The target is cuticle protein AMP4 from Decapoda. The site lies mostly along its β-strands, which present a mix of small, hydrophobic and charged side chains.

Target sequence: MSEVMGSDAQLLSETSENQGDGNFAYSYSIDNGINVDAAGSPGTAGQSNIVGSYTVPLADGGFAVIRYIANEDGFQPESEILR

Starting antibody Fv: VH: QVQLVQSGAEVKKPGASVKVSCKASGYTFTNRDINWVRQATGQGLEWMGWINPNSGNTGYAQKFQGRVTMTRNTSISTAYMELSSLRSEDTAVYYCARRLLGLFGRALDYWGQGTTVTVSS VL: QSVLTQPPSVSAAPGQKVTISCSGSESNINWGGVSWYQQLPGTAPKLLIYDDNKRPSGIPDRFSGSKSGTSATLGITGLQTGDEADYYCGTSDPIAHHVIVFGGGTKLTVL

Co-folded model of the target and the binder:
């Protein structure tokens, strides 16, 4: 994901590491309140196992916060609305 | 081996400014945010703000808004924190620290040795 | 203002286990990521634990982290006199995600 922006939003920071062995991490943030963090590791069945979180602003001024695991059992999210 | 080396101790009078430097080595300087944290004698850690060295973007704690400026020079892998209109309560050790790529938070994995700033009349 | 609350001091004898608590909010503990820092006298803080329970390379496994609800805990087993230090928790709120909040610190005395 090279860019996630609304029409007026600007990227505040973007960082990443890839160790070349299937382990990776990345993070980025946008000035409208969007944040993404993820880390990946090699899975036992040849897949990537990913643990991550993201925060998305809502129209009413709150935020949706999602944290998830993505592995051989699929995408497994938890979420909450924070004020 | 990651290292953050800060400039030496400073003694200042009230009303002056101080600029502390933080030279990074052992990693690609532009790949990680640099945070500034201070600690008065016998007190806890106080977060001041961050800079992304690639973009130059910053954010400051509300307490320091208007008095702090964080900058960097990517050609020499150095971050800077300047605090103006100094008061005696600004007497502290000032640290730079590198952001770890964590999943849920903004952990700081490597810290500079600290720069003592003393503000006295 | 977000606040992380730590006991001002704890103590234990060499070889024992000690725990240090860090109480916060739903957003900065449950939905944030908790880090722990050790500050030996006269030195810079050193990261012990990040993302609640992960150790950076070089940190021995007698240091552990956990959280439940709005509280986080640093555990130290096999206590050594060299562990005498101040310990800080730190988090970021997912809403104010660049902001780091530190606890007030806990002085560990090894008796």
């Amino acid at each position: 994901m090279s860019e996630v922006m609304g029409s007026d939003a600007q990227l505040l920071s973007e960082t990443s590491e890839n160790q070349g062995d299937g382990n990776f991490a990345y993070s980025y943030s946008i000035d409208n309140g969007i944040n993404v963090d993820a880390a990946g590791s090699p899975g036992t069945a040849g897949q990537s196992n990913i643990v991550g979180s993201y925060t998305v602003p809502l129209a009413d001024g709150g935020f949706a916060v999602i944290r998830y695991i993505a592995n051989e059992d699929g995408f497994q999210p938890e979420s909450e609305i924070l004020r | 081996q990651v290292q953050l080396v800060q400039s030496g101790a400073e003694v200042k009078k009230p009303g002056a400014s101080v600029k502390v430097s933080c030279k990074a080595s052992g990693y690609t300087f532009t790949n990680r945010d640099i945070n500034w944290v201070r600690q008065a004698t016998g007190q806890g850690l106080e977060w001041m703000g961050w800079i992304n060295p690639n973009s130059g973007n910053t954010g400051y704690a509300q307490k320091f808004q208007g008095r702090v400026t964080m900058t960097r020079n990517t050609s020499i892998s150095t971050a800077y924190m300047e605090l103006s209109s100094l008061r005696s309560e600004d007497t502290a050790v000032y640290y730079c620290a590198r952001r770890l790529l964590g999943l849920f938070g903004r952990a700081l994995d490597y810290w500079g040795q600290g720069t003592t700033v003393t503000v006295s009349s | 203002q977000s606040v992380l609350t730590q006991p001002p001091s704890v103590s234990a004898a060499p070889g024992q286990k000690v725990t240090i608590s860090c109480s916060g909010s739903e957003s900065n503990i449950n939905w944030g990521g908790v880090s722990w820092y050790q500050q030996l006298p006269g030195t810079a803080p050193k990261l012990l634990i990040y993302d609640d329970n992960k150790r950076p390379s070089g940190i021995p496994d007698r240091f552990s982290g956990s959280k439940s609800g709005t509280s986080a805990t640093l555990g130290i087993t096999g206590l050594q006199t060299g562990d005498e230090a101040d310990y800080y928790c730190g988090t970021s709120d997912p809403i104010a995600h660049h902001v780091i909040v530190f606890g007030g610190g806990t002085k560990l005395t090894v008796l």

All structures here are generated by a model, and all effects on binding are predicted from them rather than measured. Numbering is sequential along each chain. Each mutant is built on, and compared with, the best design so far, called the incumbent.

## Mutant 1: light-chain H98

H to W at light-chain position 98 gives a large predicted loss. In CDR-L3, the histidine rests against target S29 and hydrogen-bonds to it. The mutant cannot be placed reliably on the target, so its contacts are unknown; tryptophan may be too bulky for this polar spot.

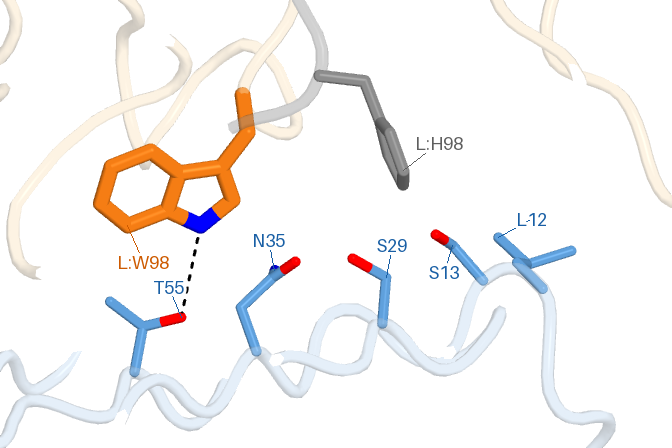
H to W at light-chain position 98 near target S29, N35 and T55, with the old side chain gray, the new one orange and target residues blue. Only one of the repeated predictions is pictured each time, with dashes for its possible hydrogen bonds; the discussion ignores those that don't recur across predictions.

## Mutant 2: heavy-chain R99, light-chain W31

With R to H at heavy-chain position 99 and W to M at light-chain position 31, the modelled interface deteriorates sharply. The CDR-H3 arginine hydrogen-bonds to target S27 and forms a salt bridge with D37. The CDR-L1 tryptophan covers target V65, R67, E78, S79, E80 and L82. Histidine is shorter and mostly uncharged, and methionine lacks a broad ring, so either could be responsible. No dependable pose emerges.

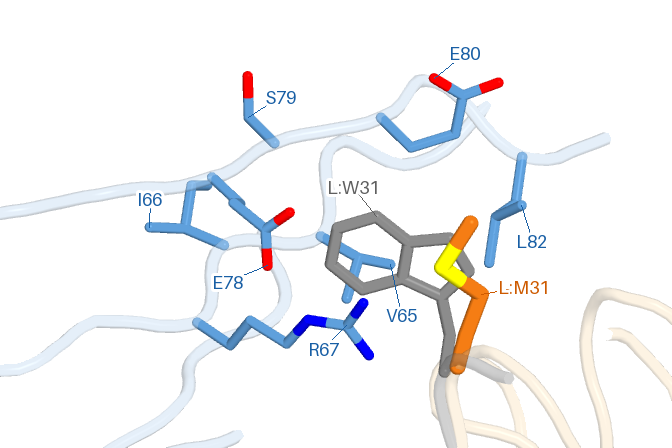
W to M at light-chain position 31, overlaid on the earlier pose beside target V65, R67 and E80.

## Mutant 3: light-chain P94

P to Y at light-chain position 94 makes a far poorer predicted binder. The CDR-L3 proline sits against target V65, while the mutant's placement is uncertain. A large aromatic ring may not fit there.

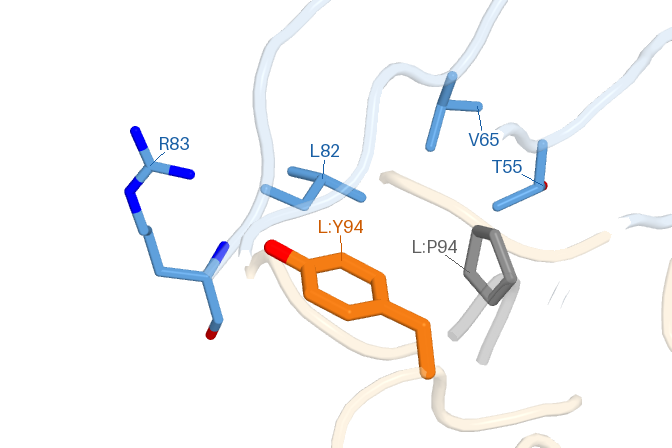
P to Y at light-chain position 94, overlaid on the earlier pose beside target T55, V65 and L82.

## Mutant 4: light-chain N30 and W31

N to R at light-chain position 30, with W to G at position 31, is predicted to bind worse. The asparagine makes a backbone hydrogen bond with target R67. Arginine could repel that residue, and glycine removes the tryptophan's packing surface, but no trustworthy pose supports either explanation.

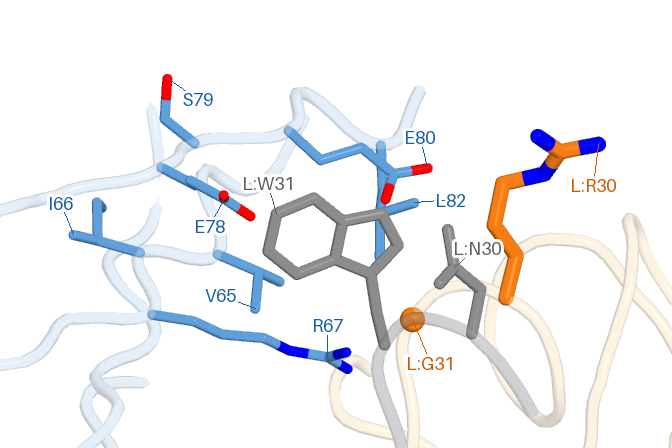
N to R at light-chain position 30 and W to G at position 31, near target V65, R67 and E80.

## Mutant 5: heavy-chain L103

L to P at heavy-chain position 103 brings a predicted gain. The CDR-H3 leucine touches target A38, A39 and V51 and makes a backbone hydrogen bond with S53. Proline keeps all but the A38 contact. Contacts alone do not explain the gain; proline may stiffen the loop in a suitable shape. This mutant becomes the incumbent.

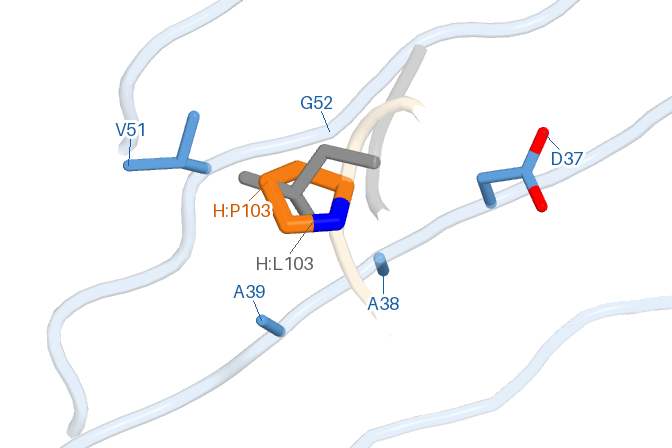
L to P at heavy-chain position 103, near target A38, A39 and V51.

## Mutant 6: heavy-chain N54

N to H at heavy-chain position 54 leaves predicted binding about the same. Neither residue consistently reaches the target from CDR-H2, which probably explains the tolerance. Heavy-chain F104 picks up contact with target R67, but the incumbent stays.

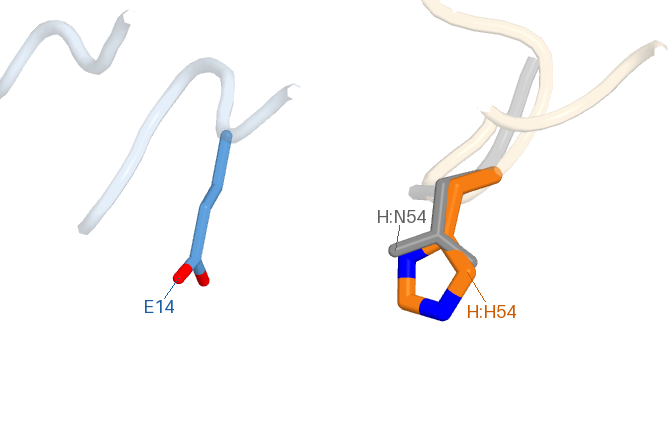
N to H at heavy-chain position 54, shown with target E14.

## Mutant 7: light-chain I95 and H97

With I to L at light-chain position 95 and H to N at position 97, the modelled interface improves. Leucine trades isoleucine's contact with target F63 for L82 and R83. Histidine lies against target N35 and D37, hydrogen-bonding to the latter, whereas asparagine only grazes G33 and N35.

Nearby hydrogen bonds rearrange. Heavy-chain R106 gains one to target N35, light-chain H98 switches from target S29 to T55, and light-chain P94 loses its backbone bonds with target N35 and T55. The gain may reflect this resettling of CDR-L3, and neither substitution can be credited alone. Both carry forward.

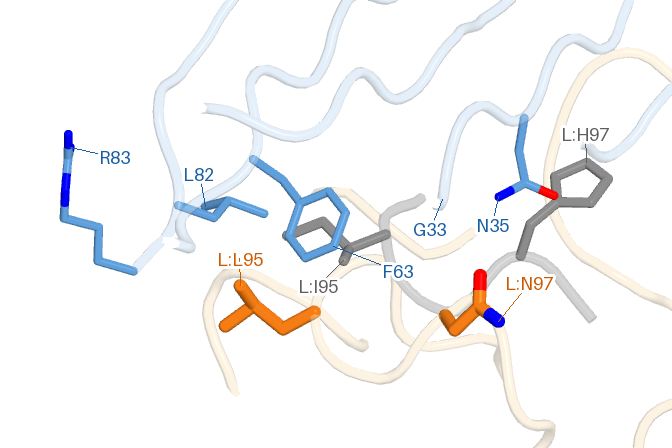
I to L at light-chain position 95 and H to N at position 97, with the old binder overlaid on the new pose near target N35, F63 and L82.

## Mutant 8: heavy-chain R32, light-chain L95

R to N at heavy-chain position 32, with L to V at light-chain position 95, weakens the modelled interaction. The CDR-H1 arginine forms a salt bridge with target E17, while asparagine merely brushes T15. Valine keeps contact with target L82 and exchanges R83 for F63. The missing salt bridge is a plausible cause, though this pair does not isolate it.

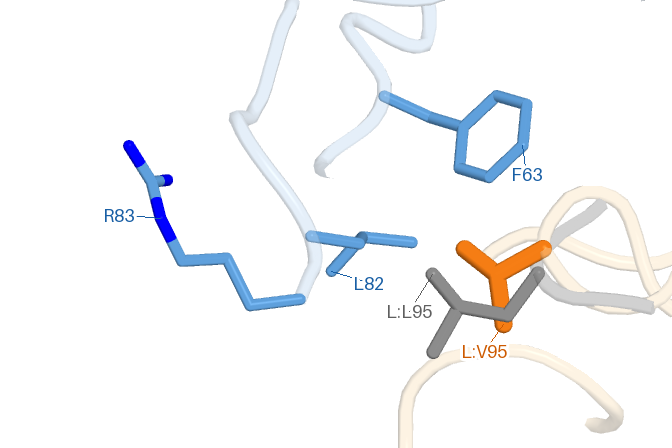
L to V at light-chain position 95, near target F63, L82 and R83.

## Mutant 9: light-chain E26 and N30

E to K at light-chain position 26 and N to Q at position 30 produce no clear predicted change. Glutamate only skims target L82; lysine lies against it and forms a salt bridge with target E80. Glutamine loses asparagine's hydrogen bonds to target R67, which now pairs with light-chain D52. Gains and losses may cancel, and neither substitution is kept.

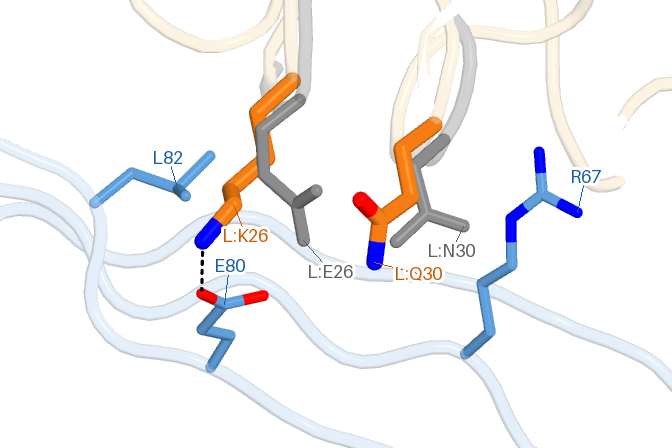
E to K at light-chain position 26 and N to Q at position 30, near target R67, E80 and L82.

## Mutant 10: light-chain L95

L to V at light-chain position 95, on its own, is predicted to bind about as well as the incumbent, which stays. Packing again moves from target L82 and R83 to F63 and L82, so either aliphatic side chain seems to suit this patch. That points to the removal of heavy-chain R32 as the source of mutant 8's loss.

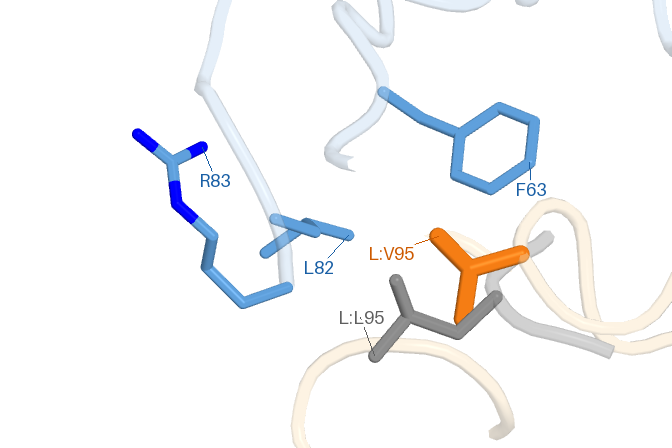
L to V at light-chain position 95, beside target F63, L82 and R83.

## Mutant 11: heavy-chain D33

D to R at heavy-chain position 33 causes a large predicted loss. Arginine retains the aspartate's hydrogen bond to target S13 and adds one to S29, so the local contacts do not account for it. A longer, positive side chain may be unwelcome beside heavy-chain R32.

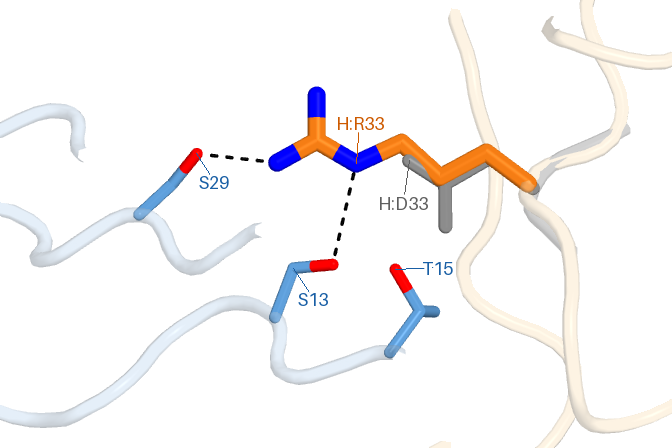
D to R at heavy-chain position 33, near target S13, T15 and S29.

## Mutant 12: light-chain N30 and W31

After N to D at light-chain position 30 and W to Y at position 31, the modelled interaction gets much weaker. Aspartate keeps the backbone hydrogen bond with target R67 but loses asparagine's additional bond to it. Tyrosine still meets target V65 and E80, giving up I66, R67, E78, S79 and L82. Reduced coverage probably matters, although the aspartate may contribute.

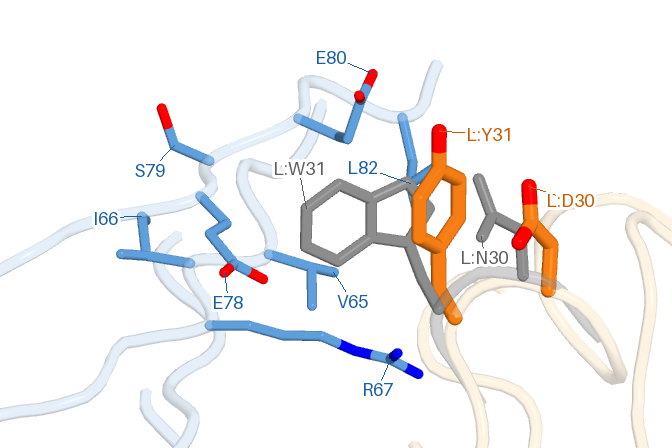
N to D at light-chain position 30 and W to Y at position 31, near target V65, R67 and E80.

## Mutant 13: light-chain P94

P to V at light-chain position 94 yields a better predicted binder and the new incumbent. Both residues contact target V65, so no new partner explains the gain. Given the earlier result with tyrosine, the position seems to favor a compact hydrophobic residue, with valine perhaps fitting more closely or freeing the backbone.

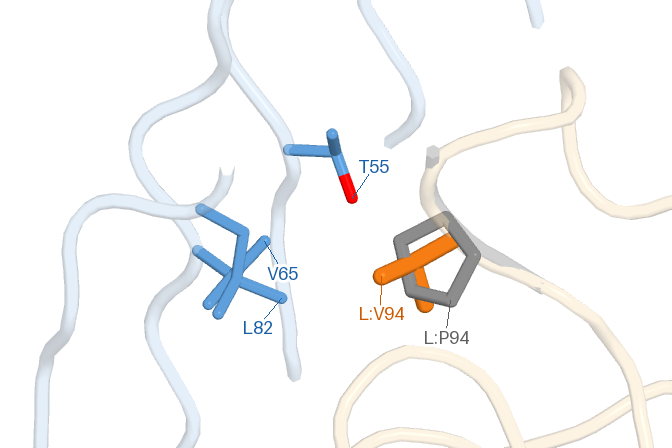
P to V at light-chain position 94, near target T55, V65 and L82.

## Mutant 14: heavy-chain R99

R to K at heavy-chain position 99 leaves the modelled interaction essentially unchanged. Lysine preserves the hydrogen bond to target S27 and the salt bridge with D37, suggesting that a long, positive side chain is sufficient. The incumbent keeps its arginine.

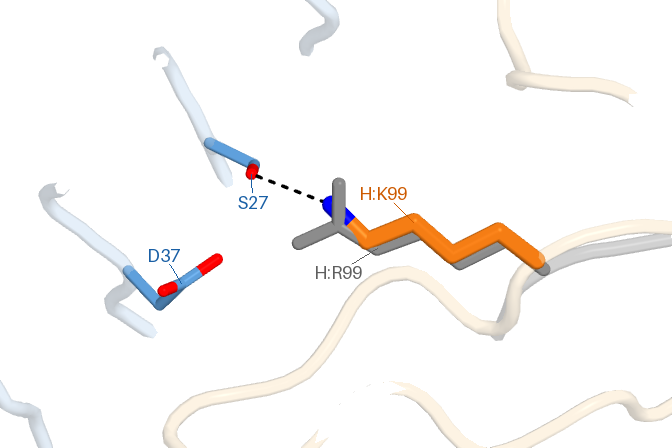
R to K at heavy-chain position 99, near target S27 and D37.

## Mutant 15: light-chain W31 and L95

W to Q at light-chain position 31 and L to M at position 95 give a predicted loss. Glutamine makes a backbone hydrogen bond with target R67, but packing shrinks to E80 and L82, and light-chain N30 loses its bonds to target R67. Methionine retains target F63 and L82 and adds R83. Losing tryptophan is the likelier cause, though it is not isolated here.

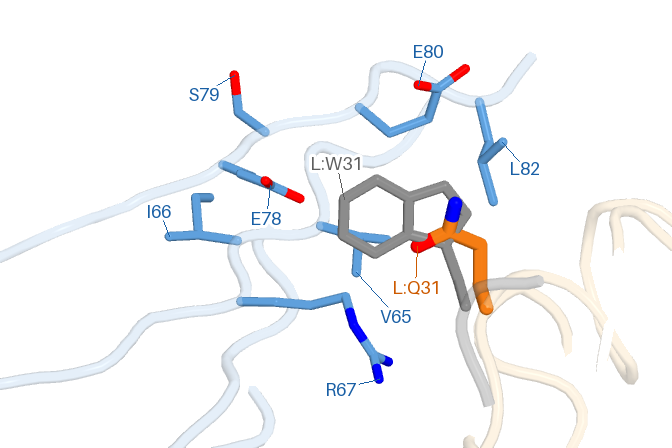
W to Q at light-chain position 31, near target V65, R67, E80 and L82.

## Mutant 16: light-chain W31

W to H at light-chain position 31 is predicted to bind worse. Histidine hydrogen-bonds to target E80 and makes a backbone bond with R67, yet covers only E80 and L82. Light-chain N30 again loses its bonds to target R67, and light-chain V94 leaves target V65. New polar bonds apparently cannot replace the broad indole ring, which may also position its neighbors.

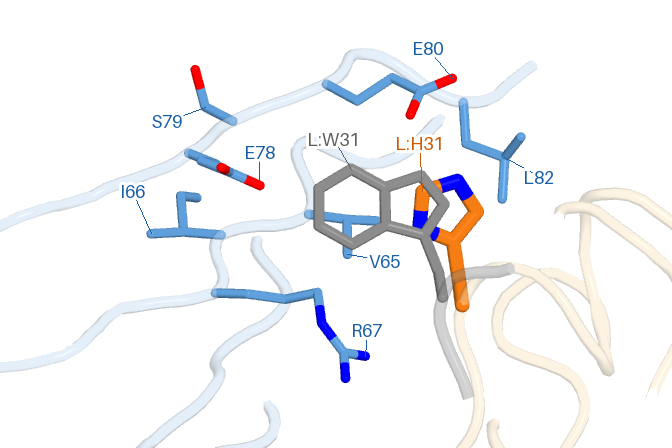
W to H at light-chain position 31, near target V65, R67, E80 and L82.

## Final design

Mutant 13 is the best overall and is predicted to bind far better than the start. It carries L to P at heavy-chain position 103 and, in the light chain, P to V at position 94, I to L at position 95 and H to N at position 97.

Final sequence: VH: QVQLVQSGAEVKKPGASVKVSCKASGYTFTNRDINWVRQATGQGLEWMGWINPNSGNTGYAQKFQGRVTMTRNTSISTAYMELSSLRSEDTAVYYCARRLLGPFGRALDYWGQGTTVTVSS VL: QSVLTQPPSVSAAPGQKVTISCSGSESNINWGGVSWYQQLPGTAPKLLIYDDNKRPSGIPDRFSGSKSGTSATLGITGLQTGDEADYYCGTSDVLANHVIVFGGGTKLTVL

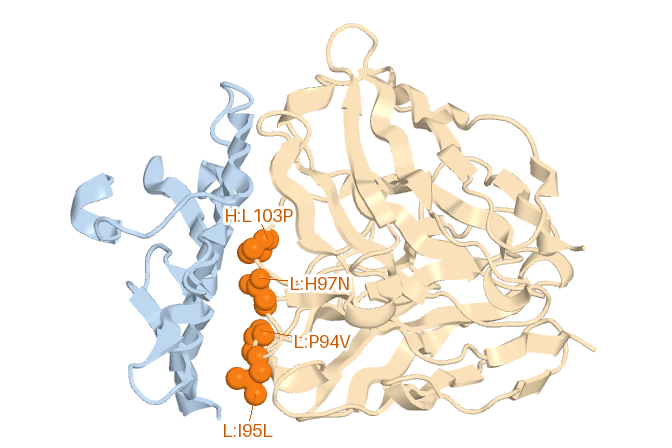
The final complex, with the target pale blue, the binder pale orange and side chains that differ from the start as orange spheres.

## What the predictions favor

In the light chain, the predictions favor tryptophan at position 31, spanning the target strands around V65 and E80, with neighboring light-chain N30 bonded to target R67. CDR-L3 does best with compact valine at 94, leucine or valine at 95 and histidine at 98. Asparagine at 97 is supported only as part of a pair.

In the heavy chain, they favor positive side chains facing the target's acids: arginine at 32 for E17, and arginine or lysine at 99 for D37. Proline suits position 103, over the target's small hydrophobic residues.

The changes to avoid are shrinking light-chain W31, placing large aromatics at light-chain positions 94 or 98, neutralizing heavy-chain R32 and replacing heavy-chain D33 with arginine.